Engineer: The binder covers a mostly helical surface of ribosomal protein L29 from an unclassified Candidatus Peregrinibacteria bacterium, with both hydrophobic and charged side chains.

The target sequence is: MAESKIKQLVENAAFLTQDQKAKMLRLTAKMTPEKLTQIEQFFENTQRDIADMIRVQNAKRQKITSKNG

The starting nanobody is: QVQLQESGGGLVQAGGSLRLSCAASGRTISNYQIGWYRQAPGKERELVATISFRGRTNYADSVRGRFTIARDNAKNTVYLQMNSLNPEDTAVYYCNALLYAPGTGELYDYWGQGTQVTVSS

Predicted starting complex, target first:
Amino acid sequence: MAESKIKQLVENAAFLTQDQKAKMLRLTAKMTPEKLTQIEQFFENTQRDIADMIRVQNAKRQKITSKNG
Amino acid sequence: QVQLQESGGGLVQAGGSLRLSCAASGRTISNYQIGWYRQAPGKERELVATISFRGRTNYADSVRGRFTIARDNAKNTVYLQMNSLNPEDTAVYYCNALLYAPGTGELYDYWGQGTQVTVSS
């Protein structure tokens, strides 16, 4: 159950390559429930941070494109 | 190596406030996720609040609206402002710094020694 959630979070992590996903999944197989919860929160925060960064960068590109266009 | 030192704990009456500090040494923690955890006697340690490397905050439901986590990267320090304290907030509070290095596959996970917060009725 907690392991199942972490598997989805890792597999959907846009900031990891497939090899990096595999390494993280191997690490999670050895983790306590407390550590798994900690890592789940970490991946949720990181994915949201990256989404925010992409949104800010897209807004900057739109402003540049509007000025040139 | 990162060493974390909590401070600011103590005895406070219900309804009062405390500000905990977590000072880091050895390395800058600006790219770490920082968390505050607490453990009351006979209970499992529980998450209180986190702040991501980009400043995103998350809170346990039991403290939302009362506690605020903030980081000061220039001082290499993270704070937990605790307002409207009640006796159920009594615990040892621990600071945690977490970083995952995808290139090497290493997980860096550092803990402080804890600071006691006691809320009397």

Analyst: All structures and binding changes here are computed, not measured. Numbering runs sequentially along each chain, without an antibody scheme.

Engineer: The binder's Arg56, in CDR2, forms salt bridges with target Asp49 and Asp52, and its CDR3 Asp109 pairs with target Lys35. What is the net effect of R56P+D109S?

Analyst: A large predicted loss, with no reliable pose. Both mutations remove charge pairing, so either could be responsible.

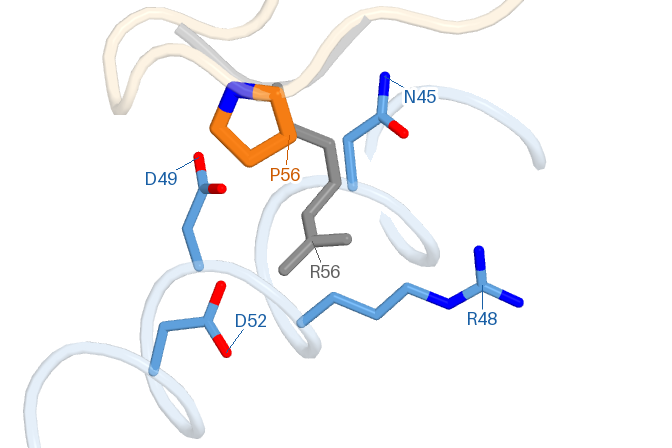
R56P overlaid on the earlier pose near target Asn45, Arg48, Asp49 and Asp52, with the old side chain gray, the new orange and the target blue. The close-ups each come from a single predicted structure, whose polar contacts are dashed; the description keeps to bonds found in a majority of the models.

Engineer: In CDR3, Leu98 rests against target Gln38, Ile39 and Phe42, while Gly105 grazes target Lys23 and Leu27. How does L98H+G105M affect recognition?

Analyst: Predicted recognition suffers badly, and placement is uncertain. Histidine may be too polar for that patch, or methionine too bulky.

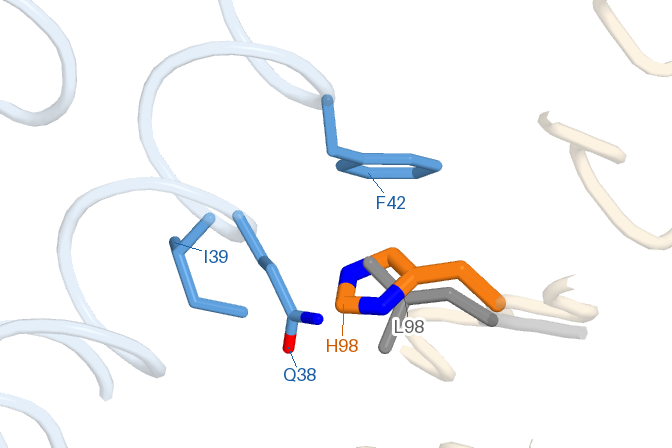
L98H beside target Gln38, Ile39 and Phe42.

Engineer: CDR2's Thr50 touches target Gln41 and hydrogen-bonds to target Asn45. Does T50S+R56E, which also replaces the salt-bridging arginine, attach better?

Analyst: No, far less well in the prediction, which finds no convincing pose. Glutamate would face the target's aspartates, making repulsion plausible, though serine may contribute.

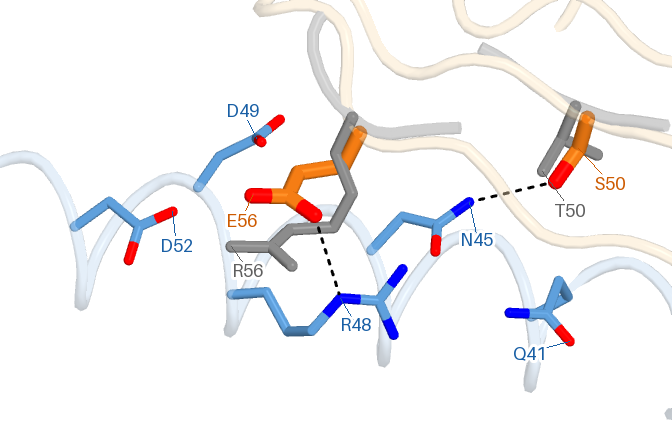
T50S+R56E near target Gln41, Asn45, Arg48, Asp49 and Asp52.

Engineer: CDR3's Tyr100 lies against target Met24 and Phe42. Would binding suffer with R56S+Y100D, again replacing that arginine?

Analyst: Yes, predicted binding falls sharply, leaving no dependable pose. Losing salt bridges and putting charge on a hydrophobic patch could both be costly.

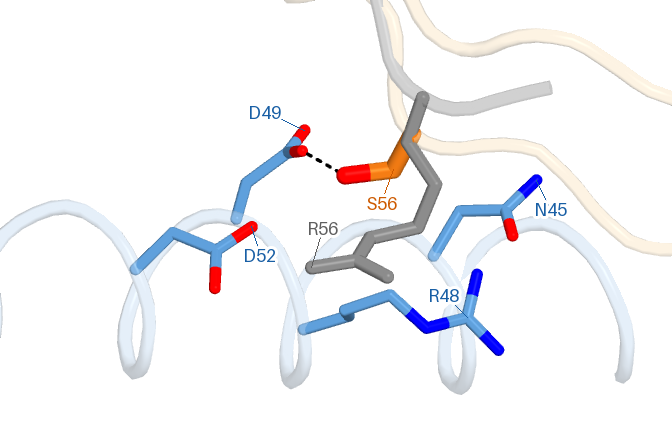
R56S near target Asn45, Arg48, Asp49 and Asp52.

Engineer: CDR2's Phe53 brushes target Asp49, and CDR3's Pro102 sits against target Leu16 and Gln20. What does F53A+P102R do overall?

Analyst: It gives a predicted net loss and an unresolved pose. Arginine may suit the leucine poorly, or the phenylalanine may support its own loop.

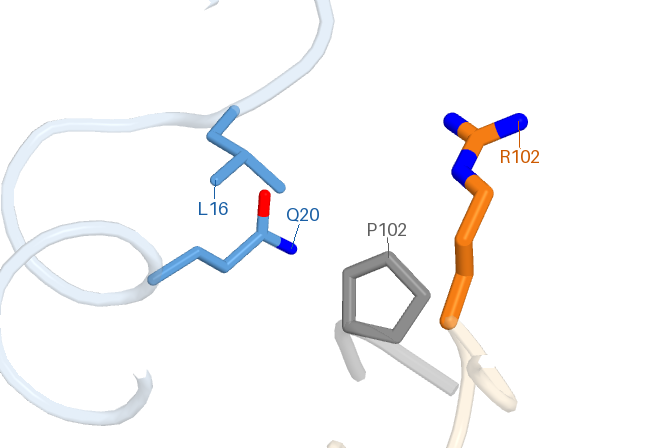
P102R overlaid on the earlier pose near target Leu16 and Gln20.

Engineer: How is recognition with P102M alone, replacing that same proline?

Analyst: Essentially the same in the model. Methionine reaches target Phe15 and its backbone hydrogen-bonds to target Gln20, apparently an even trade. The starting design remains the current lead.

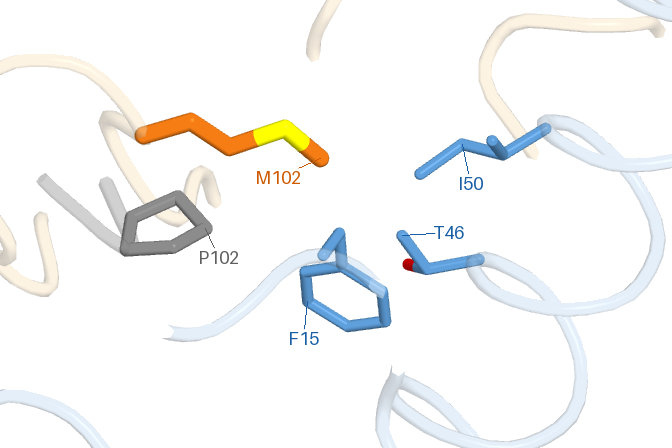
P102M near target Phe15, Thr46 and Ile50, with the old binder overlaid on the new pose.

Engineer: Binder Leu98 touches target Gln38, Ile39 and Phe42, while neighbouring Leu99 has no steady contact. Does L98I+L99R attach better?

Analyst: Yes, it is predicted to, and becomes the current lead. Ile98 keeps target Phe42, which Arg99 only skims. Binder Glu106 gains a salt bridge to target Lys23, Tyr100 reaches target Phe15, and Arg54's backbone bonds to target Asp49, although Pro102 loses its packing. The loops may settle differently, but neither mutation is isolated.

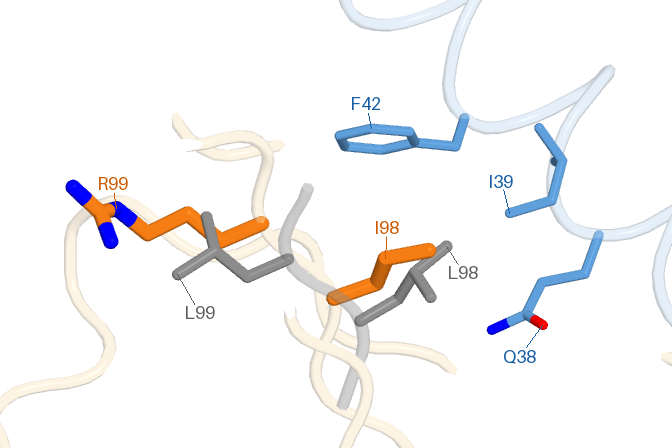
L98I+L99R beside target Gln38, Ile39 and Phe42.

Engineer: Binder Phe53 now leans on target Asp49, and Asp109 bonds to target Lys35 and Gln38. Would F53L+D109T hurt?

Analyst: Yes, predicted binding suffers. The pose shifts, with leucine meeting target Met53 and Val56 and threonine making no lasting contact. The new packing may not repay the lost salt bridge.

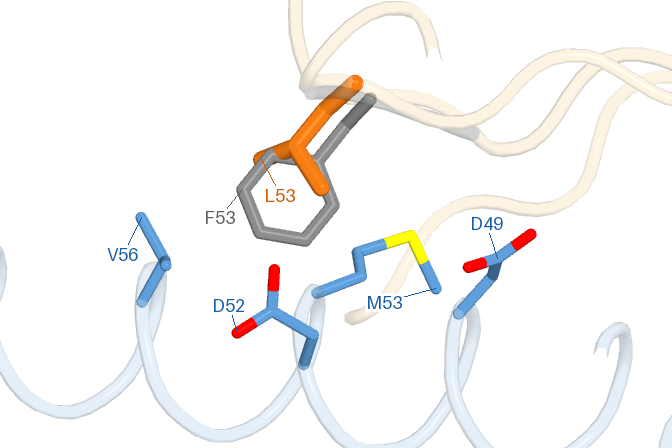
F53L near target Asp49, Asp52, Met53 and Val56, with the old binder overlaid on the new pose.

Engineer: What is the net effect of F53M alone, replacing that ring against target Asp49?

Analyst: A large predicted loss. Methionine hardly reaches the aspartate, while binder Tyr37 gains contact with target Gln38. These small changes don't explain so steep a drop.

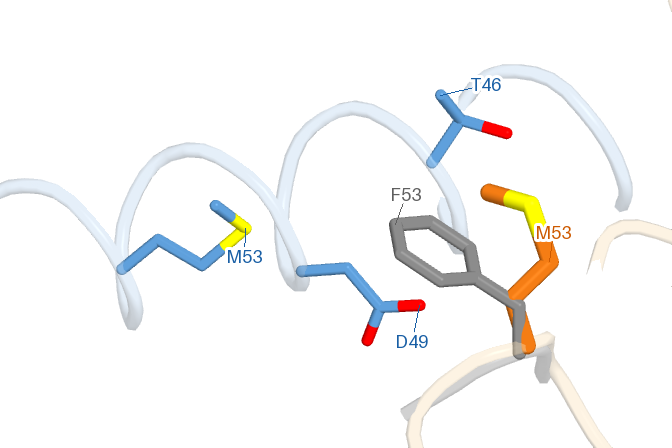
F53M near target Thr46, Asp49 and Met53.

Engineer: Binder Asn96, in CDR3, hydrogen-bonds to target Gln38. How does F53L+N96S, also removing that ring, affect recognition?

Analyst: Recognition is predicted to suffer greatly, with no trustworthy pose. Serine may be too short to reach the glutamine, but the leucine could also matter.

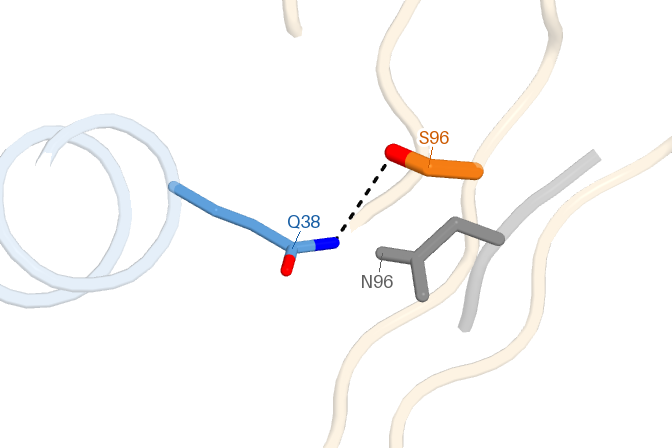
N96S beside target Gln38.

Engineer: CDR2's Ser52 hydrogen-bonds to target Asp49. Does S52Q attach better?

Analyst: No, predicted attachment is far poorer and the pose is unclear. Glutamine can hydrogen-bond too, so its extra length is the likelier problem.

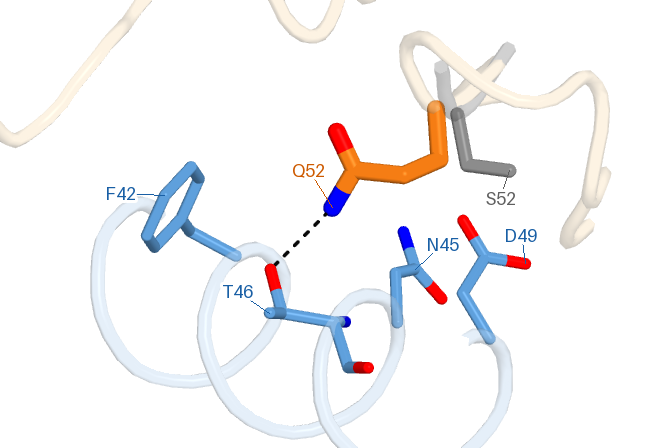
S52Q near target Phe42, Asn45, Thr46 and Asp49.

Engineer: Binder Asn96 and Asp109 both bond to target Gln38, and Asp109 also to target Lys35. Would N96S+D109G weaken binding?

Analyst: Yes, severely in the prediction, with no settled pose. Shortening both side chains probably dismantles this polar network.

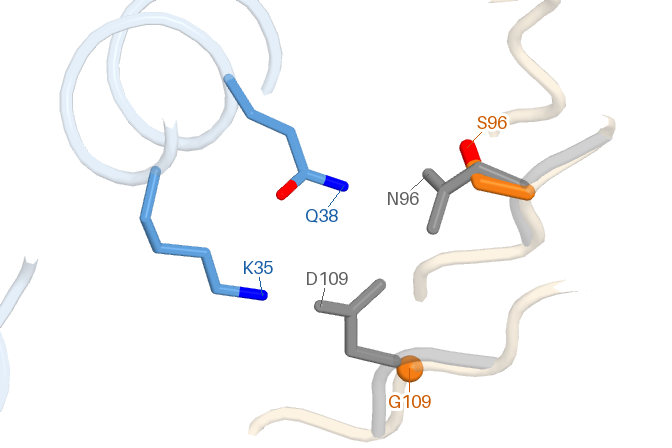
N96S+D109G overlaid on the earlier pose near target Lys35 and Gln38.

Engineer: Binder Gly105 lightly touches target Gln20 and Lys23, and CDR3's Leu107 lies on target Phe42. What is the net result of G105R+L107H?

Analyst: A heavy predicted loss, without a credible pose. Arginine may crowd the loop or repel the lysine, while histidine makes a hydrophobic contact more polar.

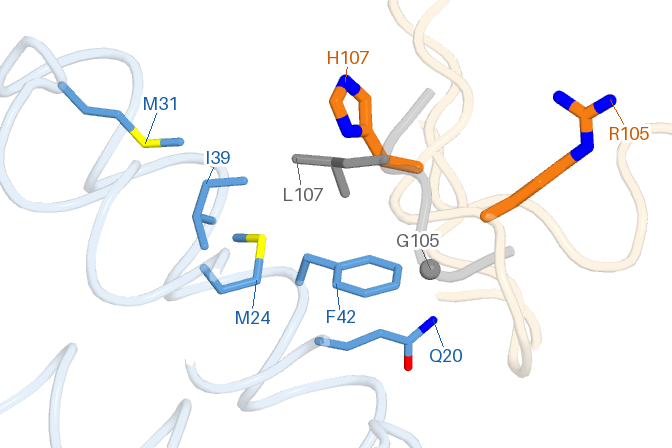
G105R+L107H near target Gln20, Met24, Met31, Ile39 and Phe42.

Engineer: Binder Ser52 bonds to target Asp49, and Pro102's backbone to target Gln20. What happens to recognition with S52D+P102M?

Analyst: Predicted recognition improves, making this candidate the current lead. Binder Asp52 bonds to target Asn45, and Met102 adds packing on target Phe15. Framework Tyr37 engages target Glu34 and Gln38, Gln33 switches from target Asn45 to Gln38's backbone, and Phe53 and Arg54 lose contacts with target Asp49. P102M was neutral on the starting design, so the gain may come from the aspartate or the combination.

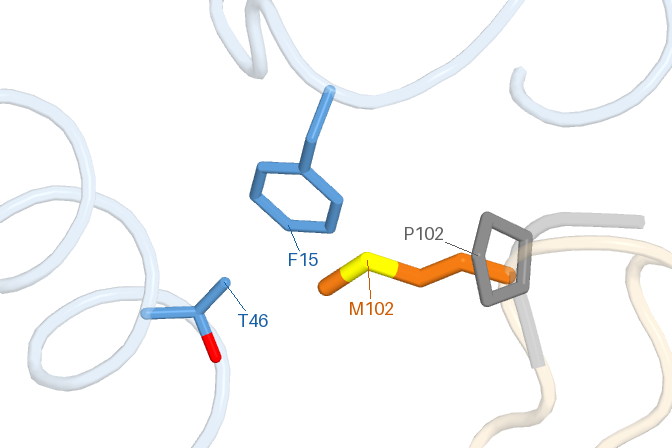
P102M near target Phe15 and Thr46.

Engineer: CDR1's Gln33 has that backbone bond to target Gln38, and CDR3's Glu106 pairs with target Lys23. Does Q33D+E106D attach better?

Analyst: No, less well according to the model. Asp106 keeps the salt bridge, but Asp33 only grazes target Gln38 and Phe42, and binder Leu107 leaves target Ile39. Shorter side chains may fit less snugly.

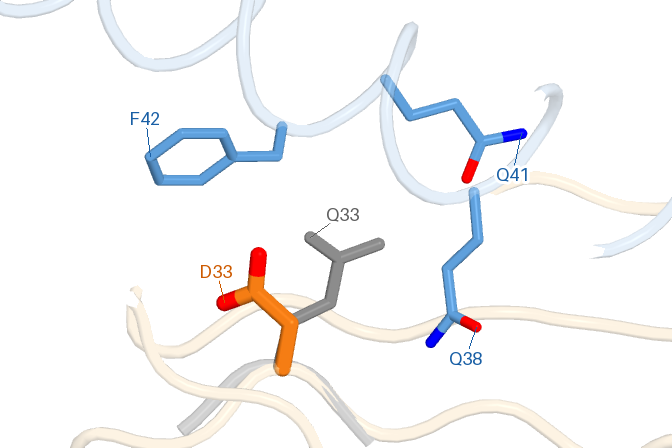
Q33D near target Gln38, Gln41 and Phe42.

Engineer: CDR2's Asn58 rests on target Gln41. Would binding suffer with N58R?

Analyst: No, predicted binding improves, and this becomes the current lead. Arginine keeps that contact and adds a salt bridge to target Glu44 and a hydrogen bond to target Asn45. These seem to outweigh the nearby positive charge of target Arg48 and binder Gln33's lost backbone bond.

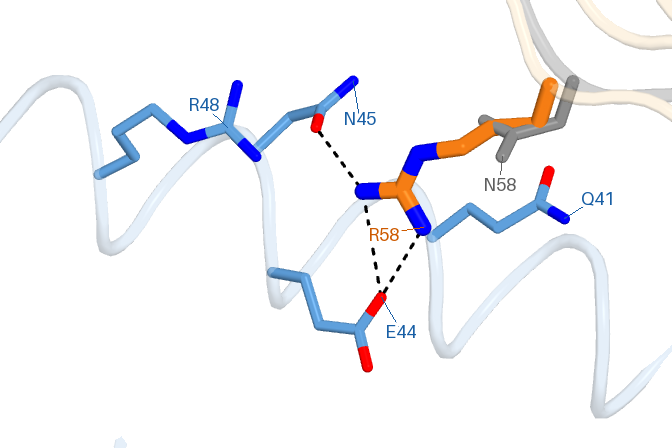
N58R among target Gln41, Glu44, Asn45 and Arg48.

Engineer: Binder Arg56 touches target Asn45 and pairs with Asp49, while Met102 lies on target Phe15. What is the net effect of R56T+M102E?

Analyst: A large predicted loss, with the placement in doubt. Threonine cannot form the salt bridge, and glutamate probably suits the aromatic ring poorly.

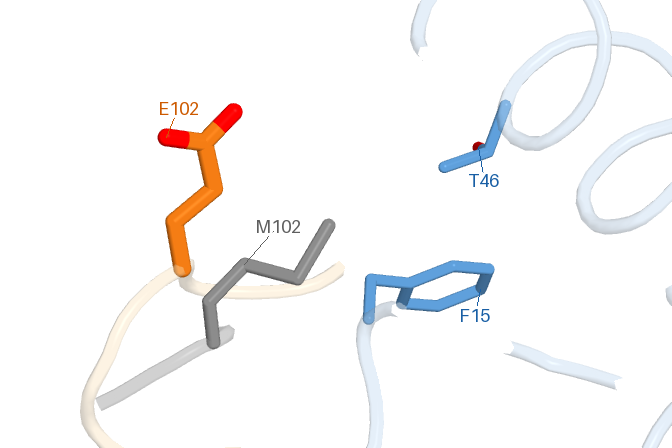
M102E overlaid on the earlier pose near target Phe15 and Thr46.

Engineer: Binder Gln33 now just brushes target Gln38, Gln41 and Phe42. How does Q33D alone affect recognition?

Analyst: Predicted recognition drops steeply, and no firm pose emerges. A poorly paired charge buried near the phenylalanine could explain both candidates carrying this mutation.

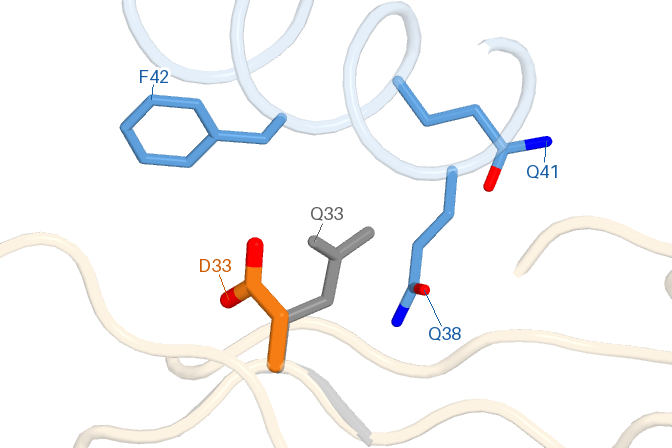
Q33D overlaid on the earlier pose near target Gln38, Gln41 and Phe42.

Engineer: Binder Ile98 sits against target Gln38. Does reverting it with I98L improve attachment?

Analyst: No, predicted attachment is about as before, so the current lead stays. Leucine also touches target Ile39, and binder Gln33 bonds to target Gln38. Either isomer seems to fit, hinting that Arg99 mattered more in the earlier pair.

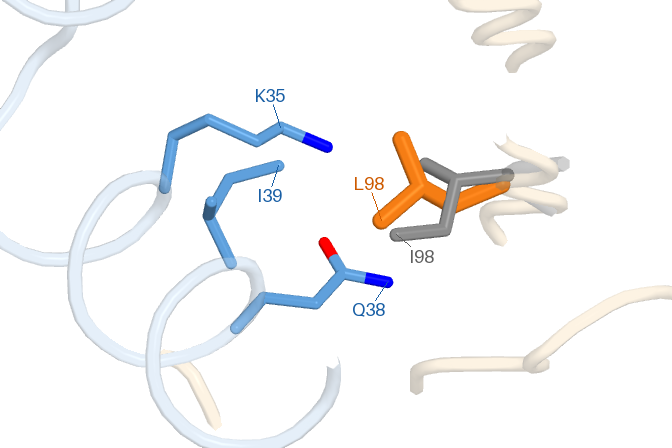
I98L near target Lys35, Gln38 and Ile39.

Engineer: Which design is best overall?

Analyst: The one carrying S52D+N58R+L98I+L99R+P102M. Its predicted binding is far better than the start's, though the modelled interface is only moderately confident.

Its sequence is: QVQLQESGGGLVQAGGSLRLSCAASGRTISNYQIGWYRQAPGKERELVATIDFRGRTRYADSVRGRFTIARDNAKNTVYLQMNSLNPEDTAVYYCNAIRYAMGTGELYDYWGQGTQVTVSS

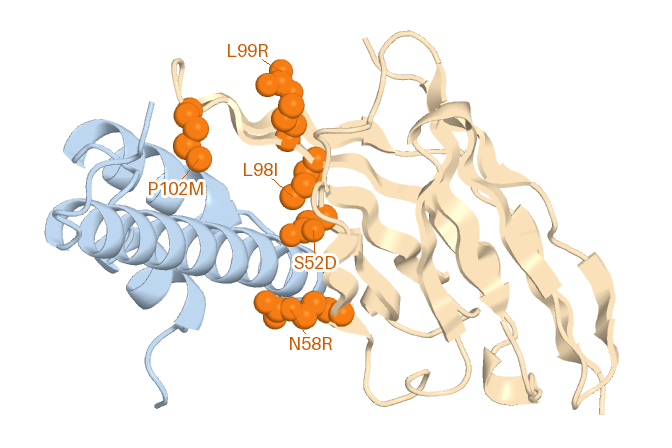
The final complex, with the target pale blue, the binder pale orange and side chains differing from the start as orange spheres.

Engineer: What does this target want from a binder?

Analyst: The predictions favor hydrophobic CDR3 side chains on its nonpolar patch: Tyr100 on target Leu16, Met24 and Phe42, Leu107 on target Ile39, leucine or isoleucine at binder position 98, and methionine or proline at 102. Around them, they favor complementary charges: binder Arg54 and Arg56 with target Asp49, Arg58 with target Glu44, framework Arg45 with target Glu34, Glu106 with target Lys23, and Asp109 with target Lys35. Binder Asp52 hydrogen-bonds to target Asn45, and Tyr37 and Asn96 to target Gln38.

As single changes in the binder, the predictions disfavor aspartate at 33, glutamine at 52 and methionine at 53. On evidence from paired mutations only, they also argue against replacing Arg56, Asn96 or Asp109, enlarging Gly105, or putting charged or polar side chains on the hydrophobic patch.